# Designing a nanobody against a GFA family protein

## The target and its site

The target is a GFA family protein from an unclassified Defluviimonas, and the sequence used may be a single domain of it. Its site combines strands carrying Y13, W69, L79, R97 and I99 with a loop running from R73 through the acidic D75, D76 and D77 to W78.

Target sequence: MRYEAEVFLHNGYICPCTICQRSTGQPAEITVLIRAGTLRYLKDEPKYYVSSADGKRGFCGTCRSRIVWQALRPDDDWLTNLTVGTLDRPGEVRVTRHIYADTQLP

Starting nanobody: QVQLQESGGGLVQAGGSLRLSCAASGHTSDIFGMGWFRQAPGKEREFVGAILVDYDMTSYADSVKDRFTISRDNAKNTVYLEMNNLKPEDTAVYYCAAVGYSYYYYSHFRYAKYWGQGTQVTVSS

The predicted pose of the binder on its target:
Amino acid sequence: MRYEAEVFLHNGYICPCTICQRSTGQPAEITVLIRAGTLRYLKDEPKYYVSSADGKRGFCGTCRSRIVWQALRPDDDWLTNLTVGTLDRPGEVRVTRHIYADTQLP
Amino acid sequence: QVQLQESGGGLVQAGGSLRLSCAASGHTSDIFGMGWFRQAPGKEREFVGAILVDYDMTSYADSVKDRFTISRDNAKNTVYLEMNNLKPEDTAVYYCAAVGYSYYYYSHFRYAKYWGQGTQVTVSS
Repeated sequence: MRYEAEVFLHNGYICPCTICQRSTGQPAEITVLIRAGTLRYLKDEPKYYVSSADGKRGFCGTCRSRIVWQALRPDDDWLTNLTVGTLDRPGEVRVTRHIYADTQLP
Repeated sequence: QVQLQESGGGLVQAGGSLRLSCAASGHTSDIFGMGWFRQAPGKEREFVGAILVDYDMTSYADSVKDRFTISRDNAKNTVYLEMNNLKPEDTAVYYCAAVGYSYYYYSHFRYAKYWGQGTQVTVSS
């Protein structure tokens, strides 16, 4: 699988929620937002599953790497994140946020 | 934890312009995005547009695209909605909403945790 997108390199973040943990098999997902409308798949397309009421997650059907999160609702379907480990140059991303799962703060 | 206050509503003739403001206070460093919704009498609340605070990326509902612009003043934690070429169908109470960072936050404008009280916009023909 190959893709291209315009990413916000100085706005990476860590999500330790249980969905992100399970979808990556890691203690947290490291992810970066892309500029809306800039994602193109050059070879294959990811396989998607609906992972929550408002989002779907995509993975490579061959290597099973988790690649993309996509918001599904019309008012936020312009929001798309890529996993930093699947970028050609993941070290260029600056992680500036460490978010906390809302379900732990009633 | 975050409070939102809209201002700038009022009565305007069709074809006119109006600028709404939404000032955020409290834990504003938690804000991922701010957006505008509107609700006309007897209708469901509808999305107007939004801005992601740290990314300067905007999106608009098709019905207001090309006429409305969202901008932000970082120093004042304030988001603006510039409304141009207003039409009678734009008449509504306009609400500011904010979403924070969480594992669900940036996908959840319709589920925004923080809402303002609303400001009335009335467009006469």

All structures and changes in binding described here come from a computer model that scores predicted interfaces, and none is measured. Numbering is sequential along each chain and follows no antibody scheme. Every mutation is in the binder, and each mutant is compared with the parent sequence, the best design up to that point.

## Around the target's W78 and I99

What happens when S59R in CDR2 is paired with H108P in CDR3? The mutant is a better predicted binder and becomes the parent sequence. Serine 59 only rests against the target's W78, while arginine keeps that contact, adds a salt bridge to D77 and hydrogen-bonds to the P74 backbone. Position 108 trades the target's D54 for L79, a nonpolar partner suited to proline. A positive charge beside an acidic loop plausibly helps, though this mutant cannot separate the two mutations.

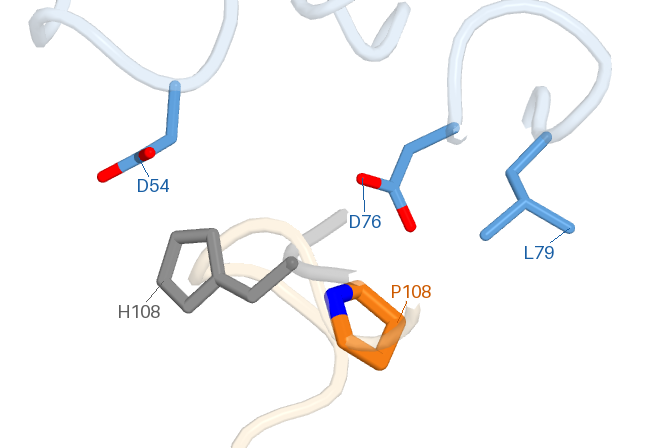
H108P near the target's D54, D76 and L79, with the old side chain in gray, the new one in orange and target residues in blue. Here and below, any dashes link polar atoms that lie close in one sampled model; only those that persist from model to model count as bonds in the text.

How does Y101F in CDR3 affect the design? The predicted effect is about neutral, and the parent sequence stays. Both rings lie against the target's Y13, R97 and I99, so the tyrosine hydroxyl appears to add little.

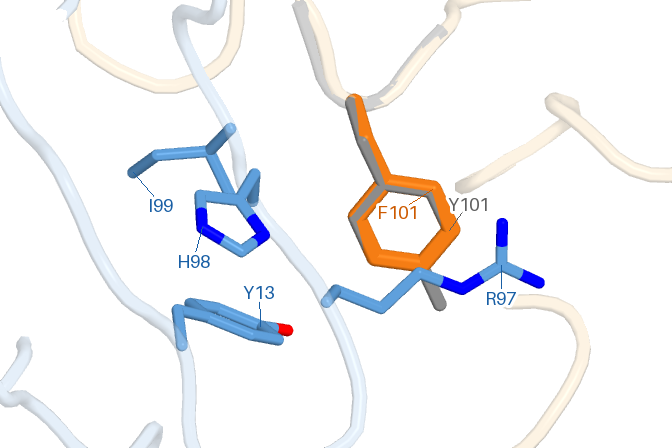
Y101F with the target's Y13, R97, H98 and I99.

What does S102D do next door? It is expected to hurt and is not kept. Serine only grazes the target's I99 and Y100, whereas aspartate forms a backbone-to-backbone hydrogen bond with Y100. Elsewhere, binder Y104 loses the target's W69, and binder F109 and R110 lose contacts with D76. The new bond needs no acidic side chain, and the losses along CDR3 may outweigh it.

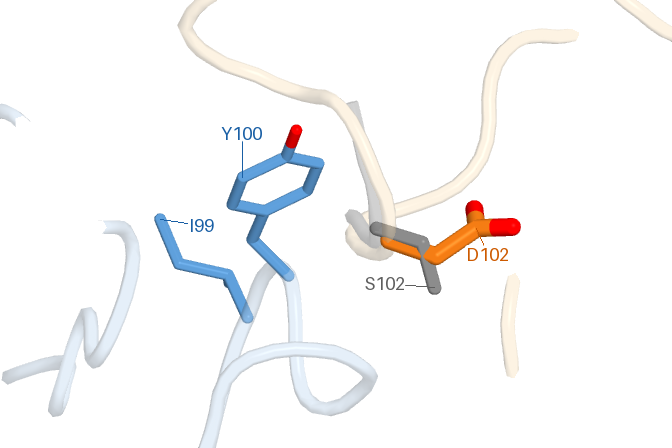
S102D beside the target's I99 and Y100.

How do S102A and Y104E fare together? This mutant is inferior by the score and is set aside. Alanine skims the target's I99 and Y100 much as serine does. Tyrosine 104, however, nestles among the target's Y13, W69, L79, N81 and I99 and hydrogen-bonds to N81, while glutamate finds no lasting partner. Replacing a ring with a charge in this largely nonpolar patch is the likelier cause.

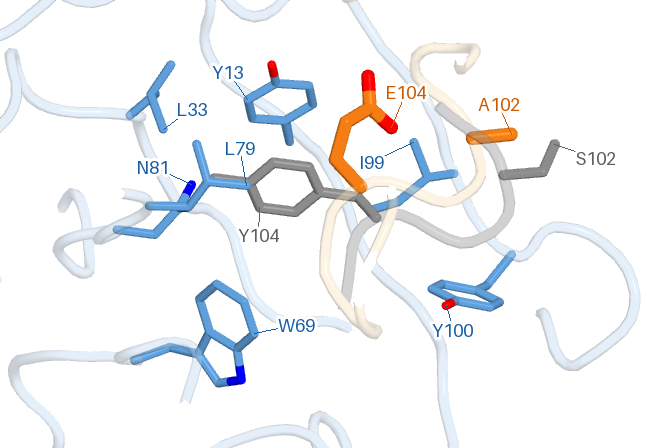
Y104E and S102A with the target's Y13, W69, L79, N81, I99 and Y100.

What follows from combining L52H, Y101Q and S102W? The mutant is far less likely to bind, by the model, and is dropped. In the parent sequence, L52 in CDR2 touches the target's W78 and L79, Y101 touches Y13, R97 and I99, and S102 sits lightly by I99 and Y100. The model cannot place the mutant reliably, so there are no new contacts to explain the result or single out a mutation.

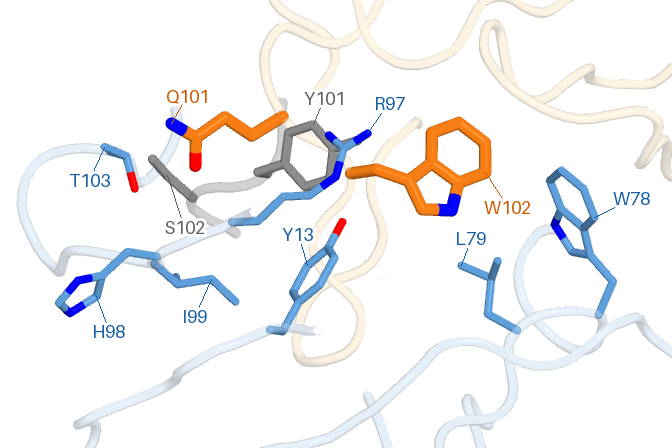
Y101Q and S102W with the target's Y13, R97, H98 and I99.

## CDR3 along the target's R73 loop and strands

Binder R110 lies close to the target's R73, a like charge, so what does R110D do? The predicted effect is negative, and arginine stays. Aspartate does form a salt bridge with R73, but the position loses its backbone hydrogen bond to the target's D76. Binder F32 and L52 also leave the target's L79, and F47 leaves D75. One possible reason is that R73 belongs to an otherwise acidic loop, where another negative charge fits poorly.

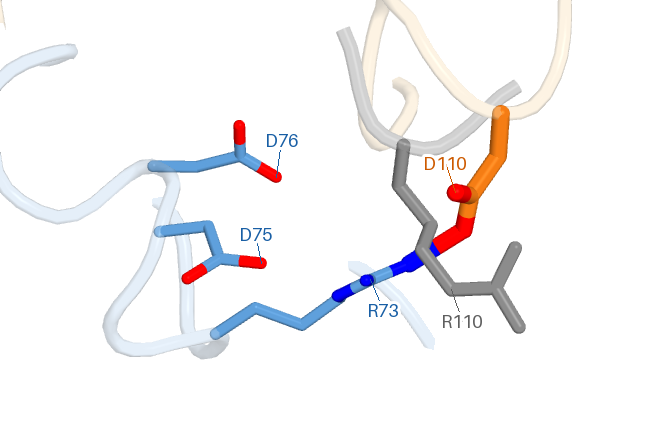
R110D with the target's R73, D75 and D76.

What is the effect of S107E? The mutant is about level by the score, so the parent sequence is unchanged. Serine hydrogen-bonds to the target's D54 and touches R73, while glutamate merely brushes D76. Binder Y104 gives up the target's Y13 and W69 for I19, and binder Y103 picks up C17 and T18. These gains may offset the losses.

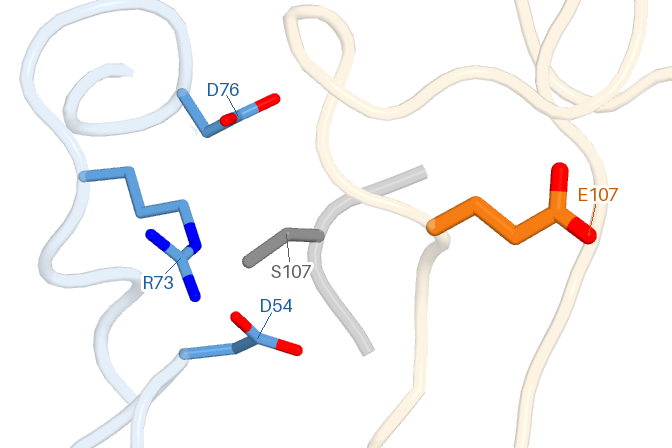
S107E near the target's D54, R73 and D76.

How does the design respond to D56M, S102D and Y105L? It becomes a much poorer predicted binder, and none of them is kept. Tyrosine 105 lies against the target's C15, C20, W69 and I99 and hydrogen-bonds to E29 and T31. Leucine, with neither ring nor hydroxyl, retains only I99. Position 56 in CDR2 loses its backbone hydrogen bond to the target's R35, and position 102 remains marginal. The tyrosine looks like the largest loss, but S102D is unfavorable even alone.

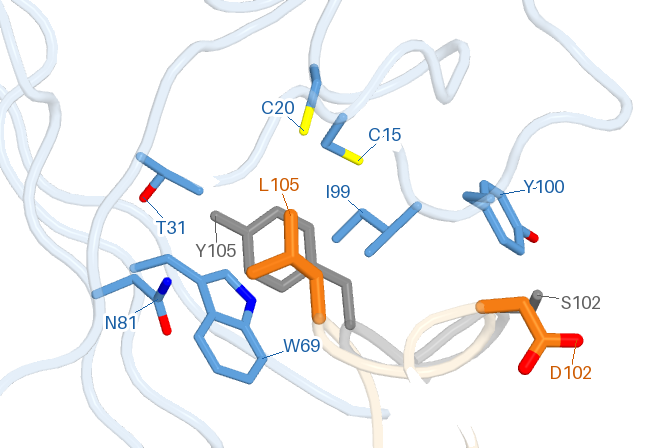
Y105L and S102D with the target's C15, C20, T31, W69, I99 and Y100.

And what of D30K, Y105V and S107D? They are expected to hurt greatly and are discarded. Valine 105 reaches only the target's Y13 and I99, without the tyrosine's hydrogen bonds. Aspartate 107 loses serine's bond to the target's D54, which it may repel. Position 30 in CDR1 goes from slight contact with the target's R97 to nothing consistent. The nanobody also sits differently, making the cause hard to assign, though again a large drop accompanies the loss of Y105.

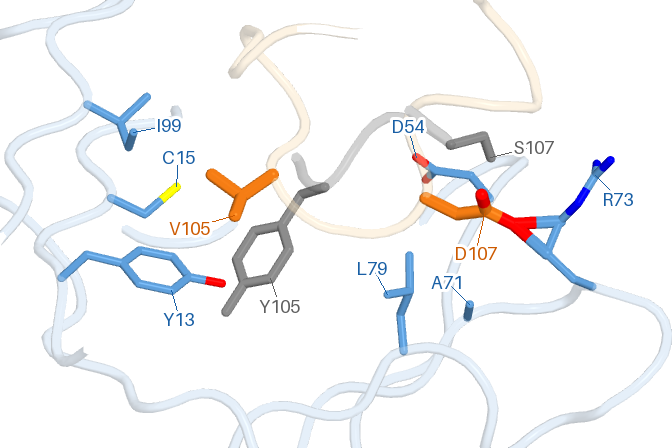
Y105V and S107D with the target's Y13, C15, D54, R73 and I99.

## CDR2 and the target's R97 strand

What does R59M do at the acidic loop? The predicted effect is strongly negative, so arginine remains. Methionine touches the target's D75 and W78 but can form neither the salt bridge to D77 nor the hydrogen bond to the P74 backbone. Binder F109 also loses contacts with the target's D75 and D76. This single mutation suggests that arginine's charge and hydrogen bonding matter, beyond its length.

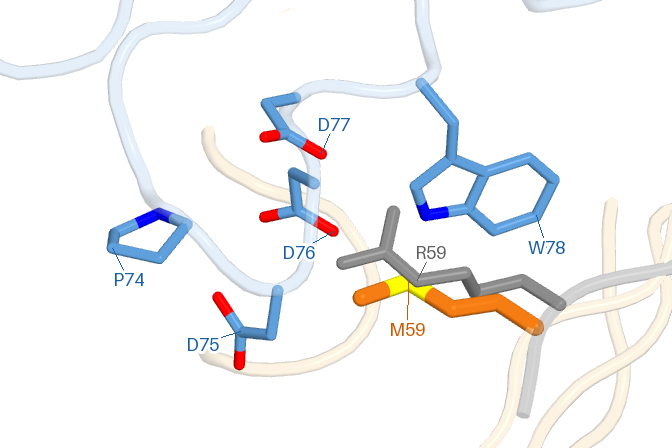
R59M beside the target's P74, D75, D76, D77 and W78.

How do Y101D, Y106M and S107K perform as a set? The mutant is far inferior by the score and is not carried forward. Aspartate 101 forms a salt bridge with the target's R97 but abandons Y13 and I99. Position 106 loses its contact with the target's Y100, and lysine 107 only skirts D54 and D76, without serine's hydrogen bond. The new charge pair apparently cannot make up for the combined losses.

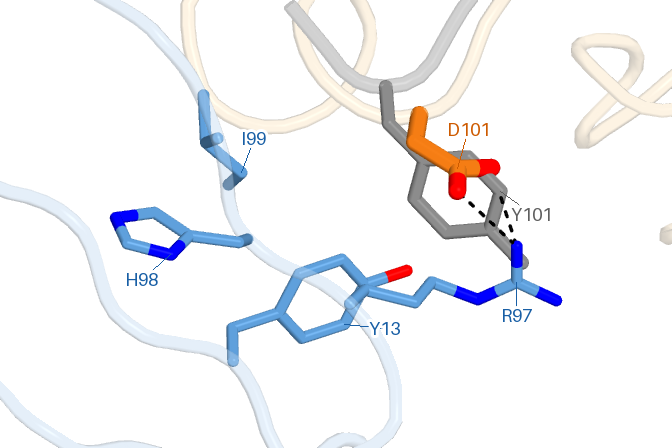
Y101D with the target's Y13, R97, H98 and I99.

What comes of Y55V in CDR2? This mutant is more likely to bind, by the model, and becomes the parent sequence. Tyrosine touches the target's F8, N11 and L33 and hydrogen-bonds to Y13, whereas valine keeps only F8. Binder M57 now reaches the target's L33, and binder F109 gains L79 as L52 loses it. The smaller side chain may let its neighbors settle better, although the contacts do not clearly explain the gain.

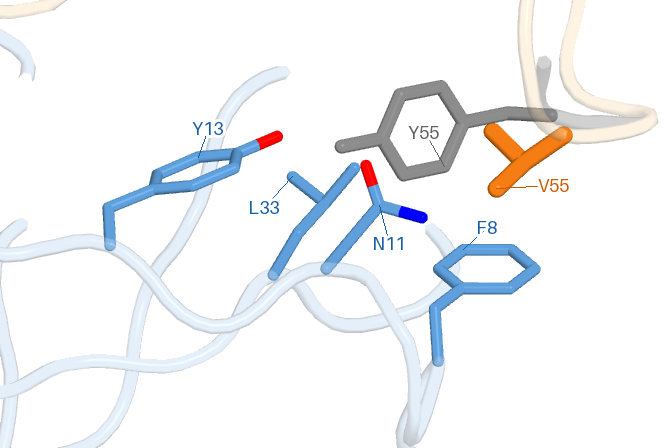
Y55V with the target's F8, N11, Y13 and L33.

What is the result of S29D with S107T? It is a poorer predicted binder, and the parent sequence stands. Position 29 in CDR1 keeps its backbone hydrogen bond to the target's R97, with no added salt bridge. Serine 107 hydrogen-bonds to the target's D54 and R73 in this parent, but threonine makes only faint contact with D54. Binder F109 also loses the target's D75 and D76. Branching at 107 may disturb the loop, though neither mutation is isolated.

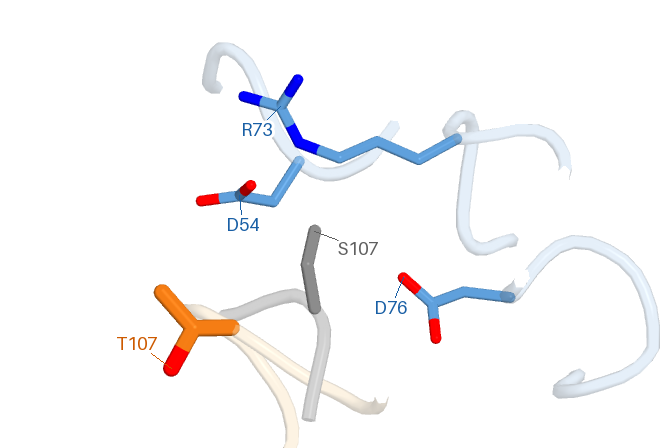
S107T near the target's D54, R73 and D76.

How does Y101D fare alongside S102L? The pair is expected to hurt severely and is rejected. Position 101 exchanges its contacts with the target's Y13, R97 and I99 for a backbone hydrogen bond with Y100, against which leucine 102 also rests. The nanobody moves on the target, and binder Y104 loses the target's Y13 and L79. Contacts gained at the target's Y100 seem not to repay that disruption.

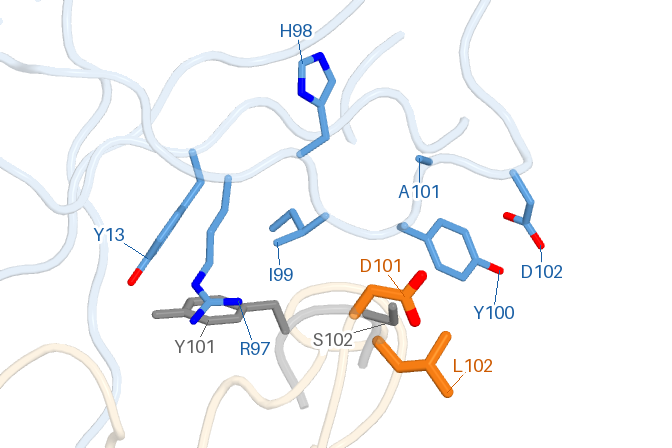
Y101D and S102L with the target's Y13, R97, I99 and Y100.

What happens with T58Y and Y101E? The mutant is much less likely to bind, by the model, and is not kept. Either residue at 58 in CDR2 hardly meets the target's W78. Glutamate 101 forms a salt bridge with the target's R97 but loses Y13 and I99, and the backbone bonds from binder S29 to R97 and binder D56 to R35 disappear. An acid at 101 may pull the arrangement around R97 out of place, though it is never tested alone.

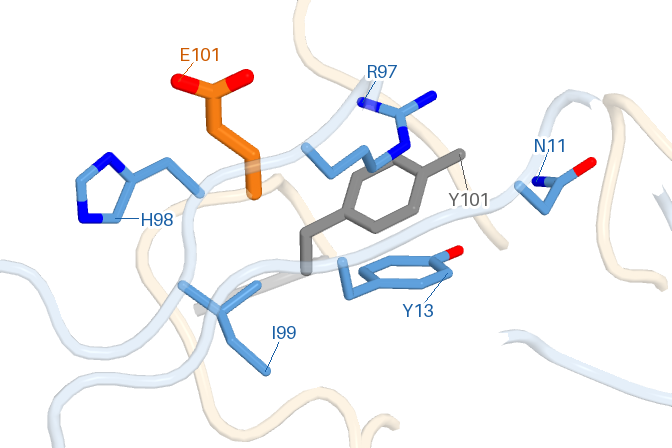
Y101E with the target's N11, Y13, R97, H98 and I99.

What do G100L, Y101Q and S102A do together in CDR3? The predicted effect is positive, and this mutant becomes the parent sequence. Glutamine 101 gives up the target's Y13 and I99 but stays against R97 and hydrogen-bonds to the H98 backbone. Alanine 102 moves from a glancing contact to resting on the target's Y100, with a backbone-to-backbone hydrogen bond. The target's R97 gains a backbone bond from binder I31 and a salt bridge from binder D54. Neither glycine nor leucine at 100 holds the target, so any effect there is probably on loop shape. Y101Q and S102A each appear in poorer mutants too, so the credit belongs to the combination.

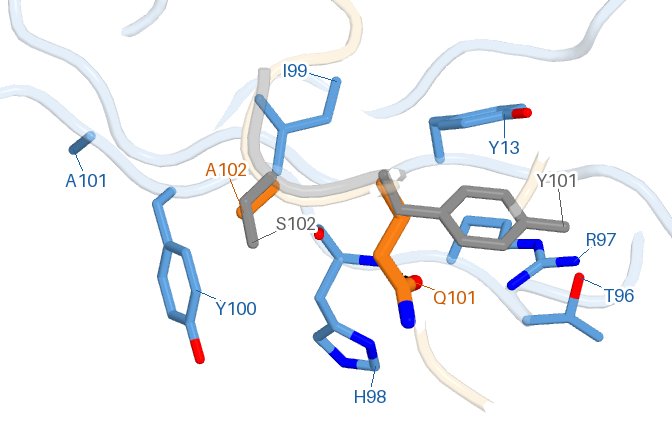
Y101Q and S102A with the target's Y13, R97, H98, I99 and Y100.

What does L52R do in CDR2? The mutant is a far poorer predicted binder, and leucine stays. Leucine lies against the target's W78 and L79, while arginine keeps W78, loses L79 and hydrogen-bonds to Y13. The nanobody is repositioned, breaking the backbone bonds from binder S29 and I31 to the target's R97. A long, charged side chain probably suits this nonpolar spot badly.

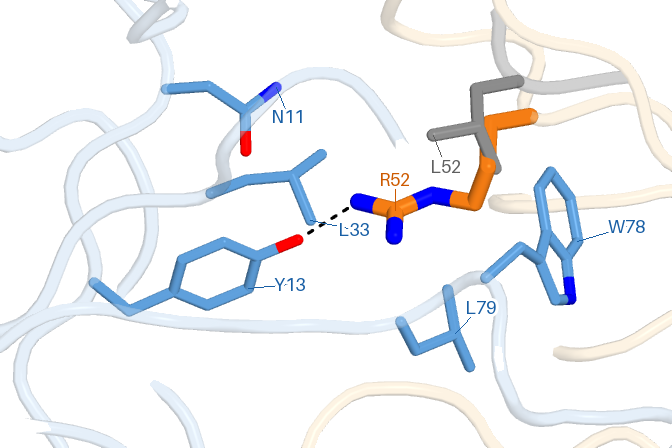
L52R with the target's N11, Y13, L33, W78 and L79.

## What the predictions favor

The best design overall carries Y55V, S59R, G100L, Y101Q, S102A and H108P. It is a far better predicted binder than the starting nanobody, and its interface is modelled with confidence.

Final nanobody: QVQLQESGGGLVQAGGSLRLSCAASGHTSDIFGMGWFRQAPGKEREFVGAILVDVDMTRYADSVKDRFTISRDNAKNTVYLEMNNLKPEDTAVYYCAAVLQAYYYYSPFRYAKYWGQGTQVTVSS

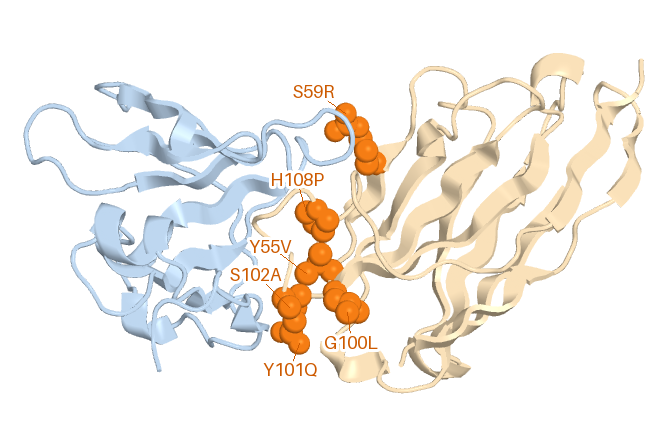
The final complex, with the target in pale blue, the binder in pale orange and side chains that differ from the start as orange spheres.

The predictions favor tyrosines at binder positions 104 and 105, whose rings cover the target's W69 and I99 while they hydrogen-bond to N81, E29 and T31. They favor nonpolar residues around the target's W78 and L79, including binder L52, M57, P108 and F109, and a compact valine at 55 against the target's F8. At the acidic loop, arginine is preferred at both 59 and 110, and serine at 107 links the target's D54 and R73, although glutamate scores similarly there.

Along the target's R97 to Y100 strand, the model favors backbone hydrogen bonds and an uncharged residue at binder position 101: an aromatic ring or, better, glutamine accompanied by leucine at 100 and alanine at 102.

The predictions argue against removing the tyrosines at 104 and 105, putting a charge at 52, or placing acids at 101, 102 or 110, though several of these changes appear only in combinations. A new salt bridge is not enough for a predicted gain here when it costs surrounding packing and backbone bonds.